# Reshaping a minibinder's interface with CcdB

The surface this binder covered on CcdB, a toxin from Enterobacterales, was built from loops and neighbouring strands: a largely nonpolar patch bordered by a few charged and polar side chains. The binder was an 89-residue helical miniprotein. Every structure and binding verdict here came from computation rather than experiment.

Target sequence: MNQGTIFRRPDNPDYPYFVIAQSEPLESLNTRVIIPFVRWRPALPGMSKINPIVVIGDEKYILMTHLIQTVYLHELNEEDIHSYRAELRDTLVNAVDFLVTGS

Starting binder: GKEEQRRIVDELKRELTEKFPDNERAAEFIDEAFGLQLEAVEEGVDYDEFYGNLIVVLEMLYGIVPSPAVQALIEEMQAKRAAWREANA

Each round modified the reference, meaning the best design so far. Target residues are labelled CcdB; all others are the binder's.

## The contact faces of helices 2 and 3

Round 1, Q5→K with V56→L, was annotated as sharply lowering predicted affinity. Q5 in helix 1 had no stable contact, whereas V56 in helix 3 sat against CcdB V38 and L44. The variant could not be placed reliably on the target, so crowding by the longer leucine was only a plausible explanation.

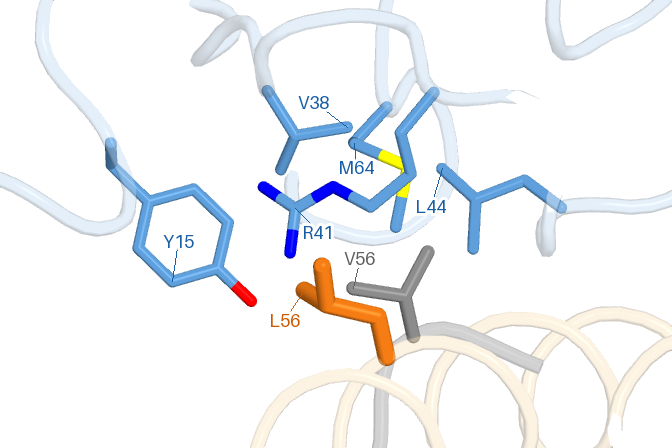
V56→L near CcdB V38, L44 and M64, with the old side chain gray, the new one orange and target residues blue. Throughout, dashed lines are the polar contacts of just the one model drawn; the description keeps to bonds found in a majority of the models.

For round 2, V41→A, N53→D and M60→Q, the predicted affinity class was compromised. Position 41 made no lasting contact either way. D53 turned a hydrogen bond with CcdB R41 into a salt bridge, and E49 added another. Q60 kept CcdB P45 and M64 but lost I62, suggesting that a polar amide on this greasy patch cost more than the charge pairs returned.

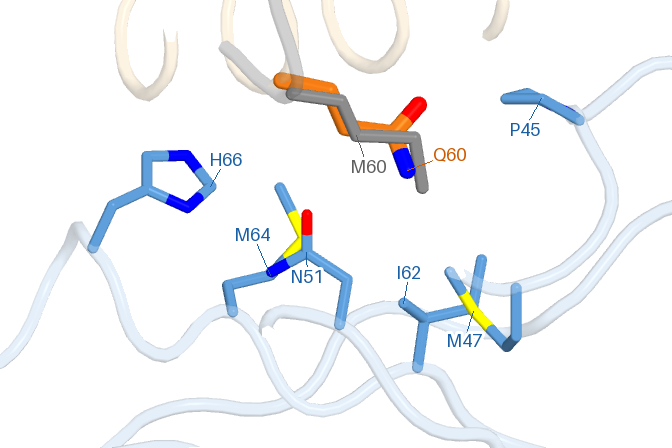
M60→Q among CcdB P45, I62 and M64.

Once round 3 introduced A33→K and L36→T, the modelled interaction weakened greatly. Both original helix 2 residues had rested on CcdB P45, with L36 also covering CcdB A43. No trustworthy pose emerged, but charged and polar groups probably suited that nonpolar loop poorly.

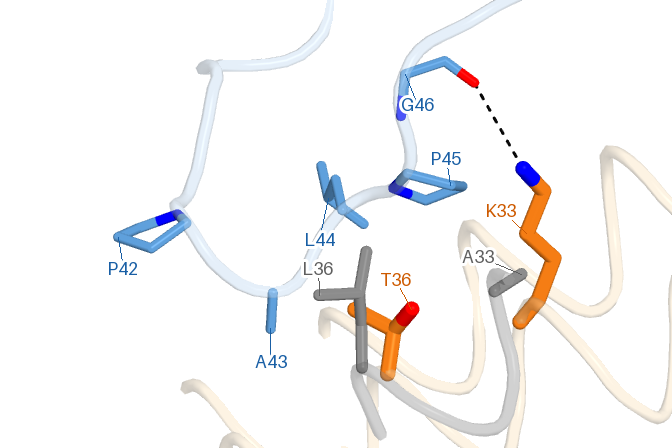
A33→K and L36→T beside CcdB A43 and P45.

## Helix 3 and the polar border

In round 4, E49→D, E59→I and R81→K were harmful to predicted binding. D49 engaged CcdB R41, and K81 in helix 4 preserved the salt bridge to CcdB D14. I59 exchanged hydrogen bonds with CcdB Y15 and H66 for packing against CcdB M64, H66 and L67, while M60 slipped off CcdB M64. No single cause could be isolated.

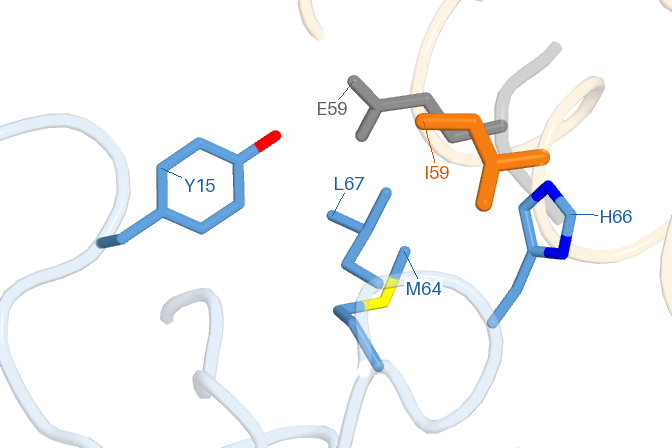
E59→I near CcdB Y15, M64, H66 and L67.

Round 5, G52→F, N53→D and E59→T, was annotated as enhancing predicted affinity. Glycine had only grazed CcdB R41, whereas the phenylalanine ring lay across CcdB D14, Y15 and V38. D53 and E49 both paired with CcdB R41. T59 gave up the CcdB Y15 hydrogen bond but kept the backbone bond to CcdB H66 and packed around it. Filling the space above glycine seemed a likely benefit, though it was never tested alone. All three substitutions entered the reference.

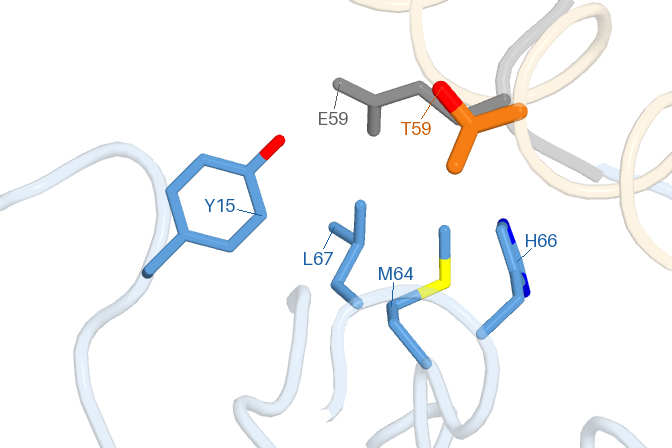
E59→T near CcdB Y15, M64, H66 and L67.

## Around CcdB P45 and D14

For round 6, E32→Y, L36→I and E49→W, the computed affinity class was essentially unaltered. Y32 turned a glancing contact into packing on CcdB P45 and a hydrogen bond to the CcdB G46 backbone. I36 lost CcdB P45, and W49 touched CcdB R41 without a salt bridge. Gains and losses may have cancelled, and the reference stayed.

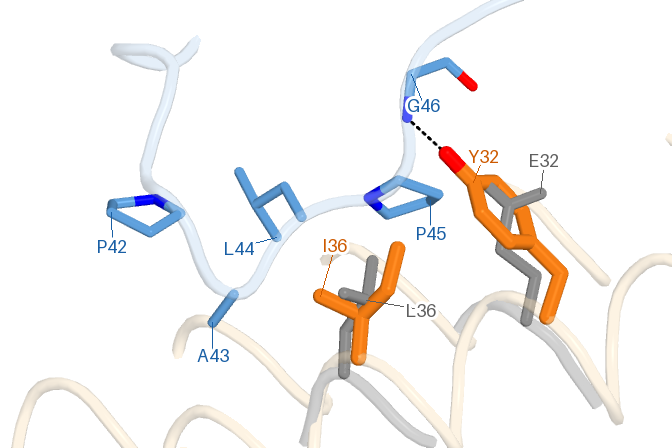
E32→Y and L36→I along CcdB A43, P45 and G46.

With M60→S and R81→K in round 7, the predicted interaction weakened severely. Methionine had spanned CcdB P45, N51, I62 and M64; serine offered only a hydrogen bond to CcdB N51. Since K81 still bridged to CcdB D14, now joined by R85, lost nonpolar burial was the likelier cause.

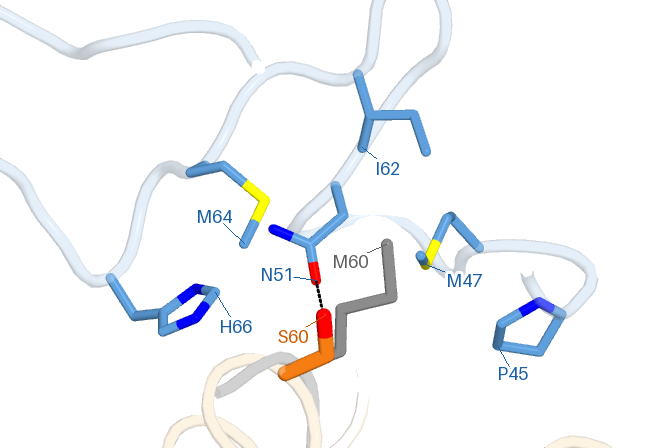
M60→S facing CcdB P45, N51, I62 and M64.

In round 8, E49→I, R81→Y and R85→W hurt modelled binding. I49 hardly reached CcdB R41, Y81 replaced the CcdB D14 salt bridge with a hydrogen bond and packing, and W85 found no steady partner. Neutral side chains apparently compensated poorly for the lost charge pairs.

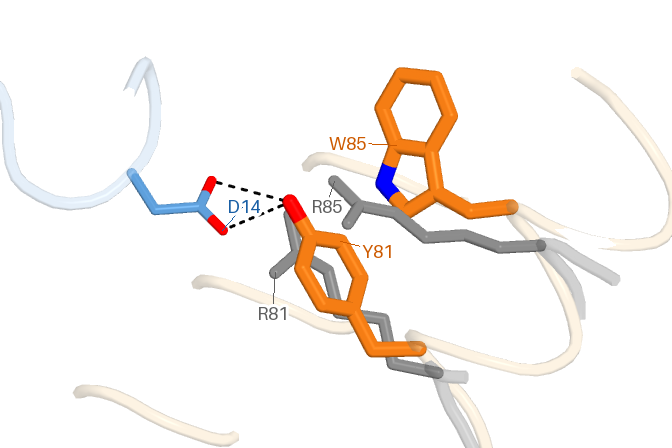
R81→Y and R85→W near CcdB D14.

Round 9, A33→L, L36→F and V56→S, was labelled affinity-lowering in the prediction. The enlarged helix 2 residues kept their partners, but F29 and M60 lost CcdB P45, as though the added bulk held the loop away. S56 retained CcdB L44 while losing valine's contacts with CcdB V38 and M64.

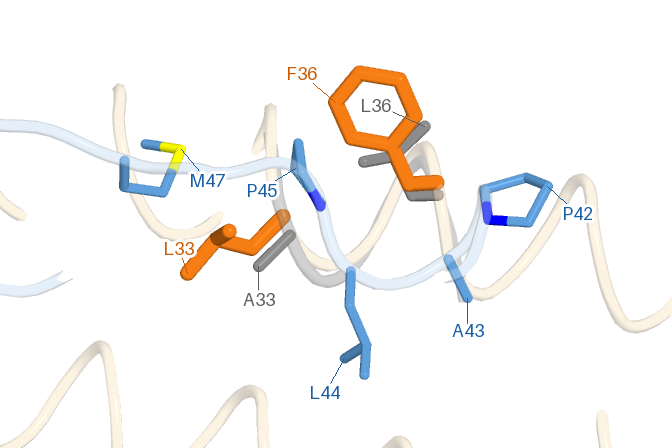
A33→L and L36→F against CcdB A43 and P45.

## The ends of helix 3 and the edge of helix 2

For round 10, Y47→F and G63→A, the predicted affinity class was improved. Position 47 made no stable target contact before or after. A63 settled against CcdB H66, which glycine had only brushed, and A40 reached CcdB A43. However, E49 lost its salt bridge, V56 its CcdB V38 contact and T59 its backbone hydrogen bond, so contacts explained the gain only partly. Alanine's preference for helices may have helped. Both substitutions were carried forward.

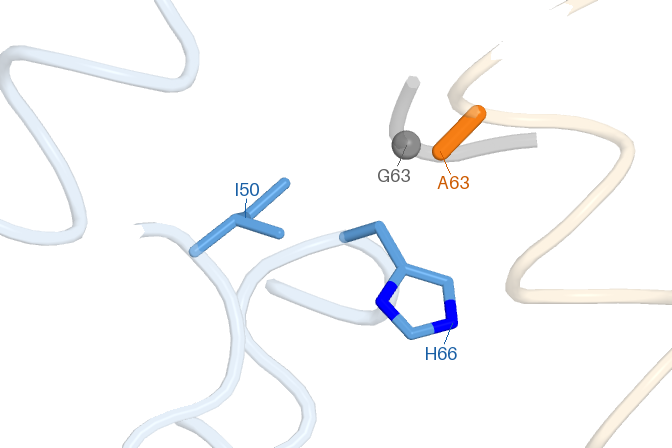
G63→A beside CcdB I50 and H66.

After round 11 brought in F29→S and E32→W, the computed interaction became much weaker. Serine abandoned the ring's contact with CcdB P45. Tryptophan lay on CcdB P45 and G46 but lacked glutamate's hydrogen bond to that backbone. Either loss could have mattered.

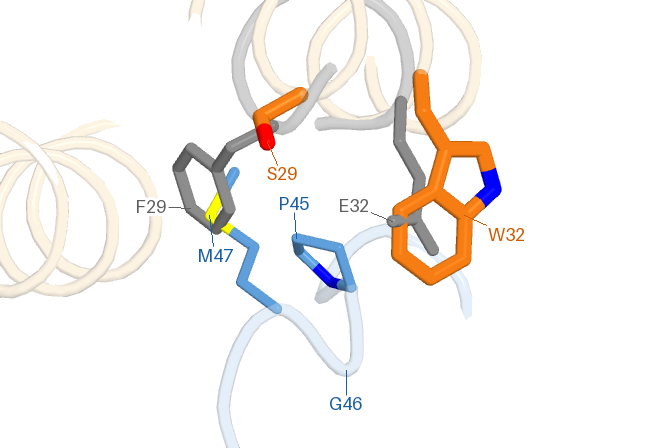
F29→S and E32→W near CcdB P45, G46 and M47.

## The middle of helix 3

In round 12, F52→H and V57→F were detrimental to expected binding. Histidine kept CcdB D14 but let go of CcdB Y15 and V38, while position 57 remained marginal despite its larger side chain. The smaller, more polar ring at 52 probably covered the patch less well.

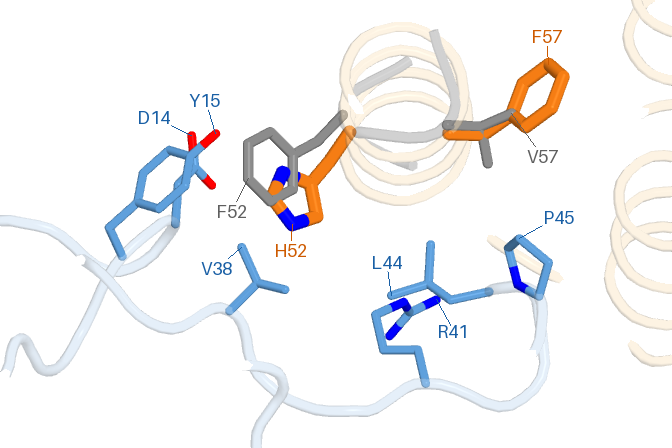
F52→H and V57→F with CcdB D14, Y15, V38 and P45.

Round 13, Q37→E, F52→D and R85→D, was annotated as strongly reducing predicted affinity. D52 replaced aromatic packing with a negative charge next to CcdB D14, and the R81 salt bridge disappeared. E37 lost the hydrogen bond to the CcdB A43 backbone, and D85 made no steady contact. Repulsion plausibly compounded the lost packing.

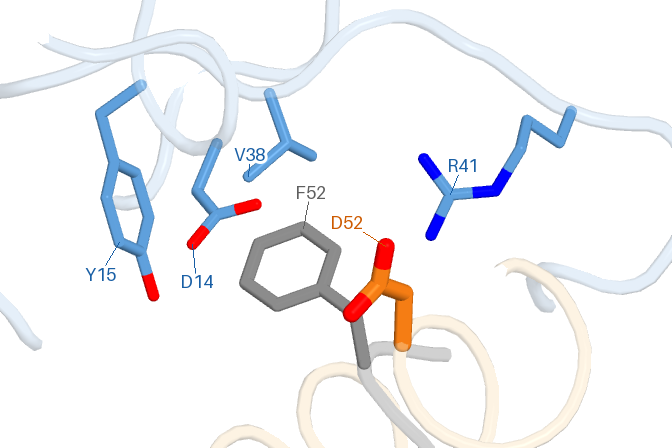
F52→D near CcdB D14, Y15 and V38.

For round 14, A33→L, V56→F and R81→S, the modelled affinity class was badly compromised. The original residues had engaged CcdB P45, L44, M64 and D14, but the variant gave no dependable bound arrangement. Overfilling the site at 56 and removing the charge at 81 were both possible causes.

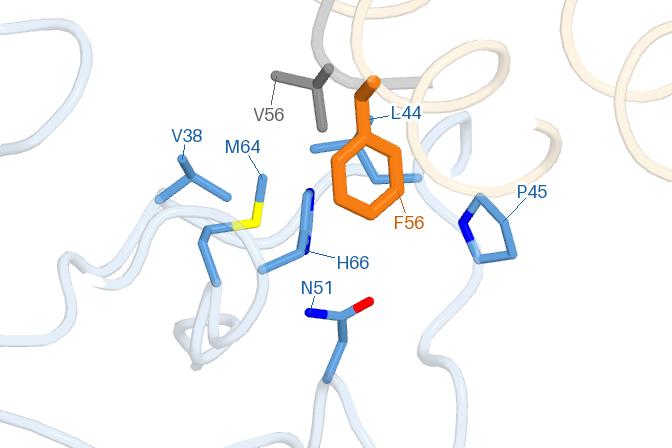
V56→F among CcdB V38, L44 and M64.

## Hydrogen bonds to the CcdB loops

Once E32→D, T59→Q and M77→I were introduced in round 15, the predicted interaction weakened. Aspartate, one carbon shorter than glutamate, no longer bonded to the CcdB G46 backbone and scarcely met CcdB P45. Q59 made a backbone hydrogen bond with CcdB H66 and touched CcdB L67, while position 77 stayed uninvolved. The shorter reach at 32 looked the likeliest cause.

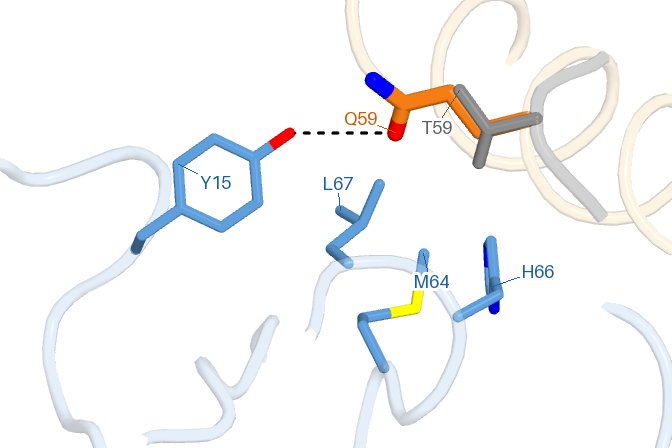
T59→Q near CcdB H66 and L67.

In round 16, A33→R and Q37→W were very harmful to predicted binding. R33 still touched CcdB P45, and W37 traded its hydrogen bond for packing on CcdB P42 and A43. L36 and A40 both lost their hold on the loop, suggesting that the bulky newcomers pried it away.

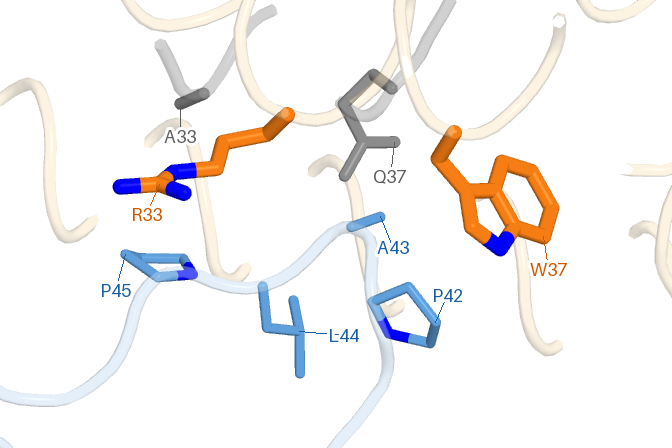
A33→R and Q37→W along CcdB P42, A43 and P45.

## What CcdB wanted from a binder

The best design was the round 10 reference, carrying Y47→F, G52→F, N53→D, E59→T and G63→A. It was predicted to bind far better than the start, with a confidently modelled interface.

Final binder: GKEEQRRIVDELKRELTEKFPDNERAAEFIDEAFGLQLEAVEEGVDFDEFYFDLIVVLTMLYAIVPSPAVQALIEEMQAKRAAWREANA

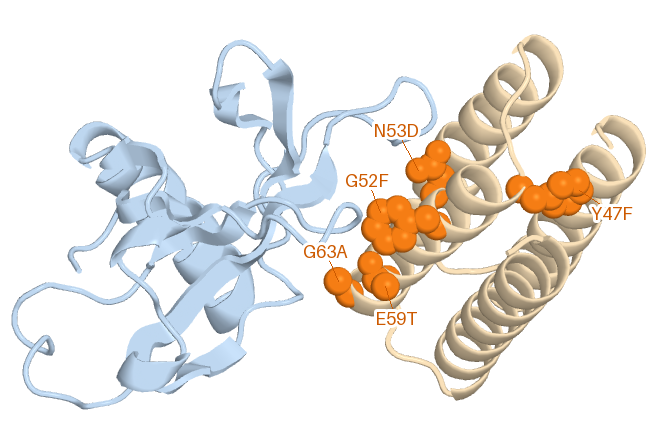
The final complex, with CcdB pale blue, the binder pale orange and side chains that differ from the start as orange spheres.

Substitutions always came in groups, so preferences at single positions remained inferences. The predictions favored a nonpolar centre on helix 3: phenylalanine at 52 over CcdB Y15 and V38, compact valine at 56 against CcdB L44, and flexible methionine at 60 across CcdB P45 and M64. On helix 2, they favored F29, small A33 and L36 around CcdB P45, with E32 and Q37 hydrogen bonding to the loop backbone. At the border, the preferred design set acidic D53 against CcdB R41, basic R81 against CcdB D14, and small T59 and A63 beside CcdB H66.

The predictions argued against polar replacements at 29, 36, 56 and 60, extra bulk at 33, 37 and 56, a shortened side chain at 32, a neutral residue at 81, and negative charge facing CcdB D14.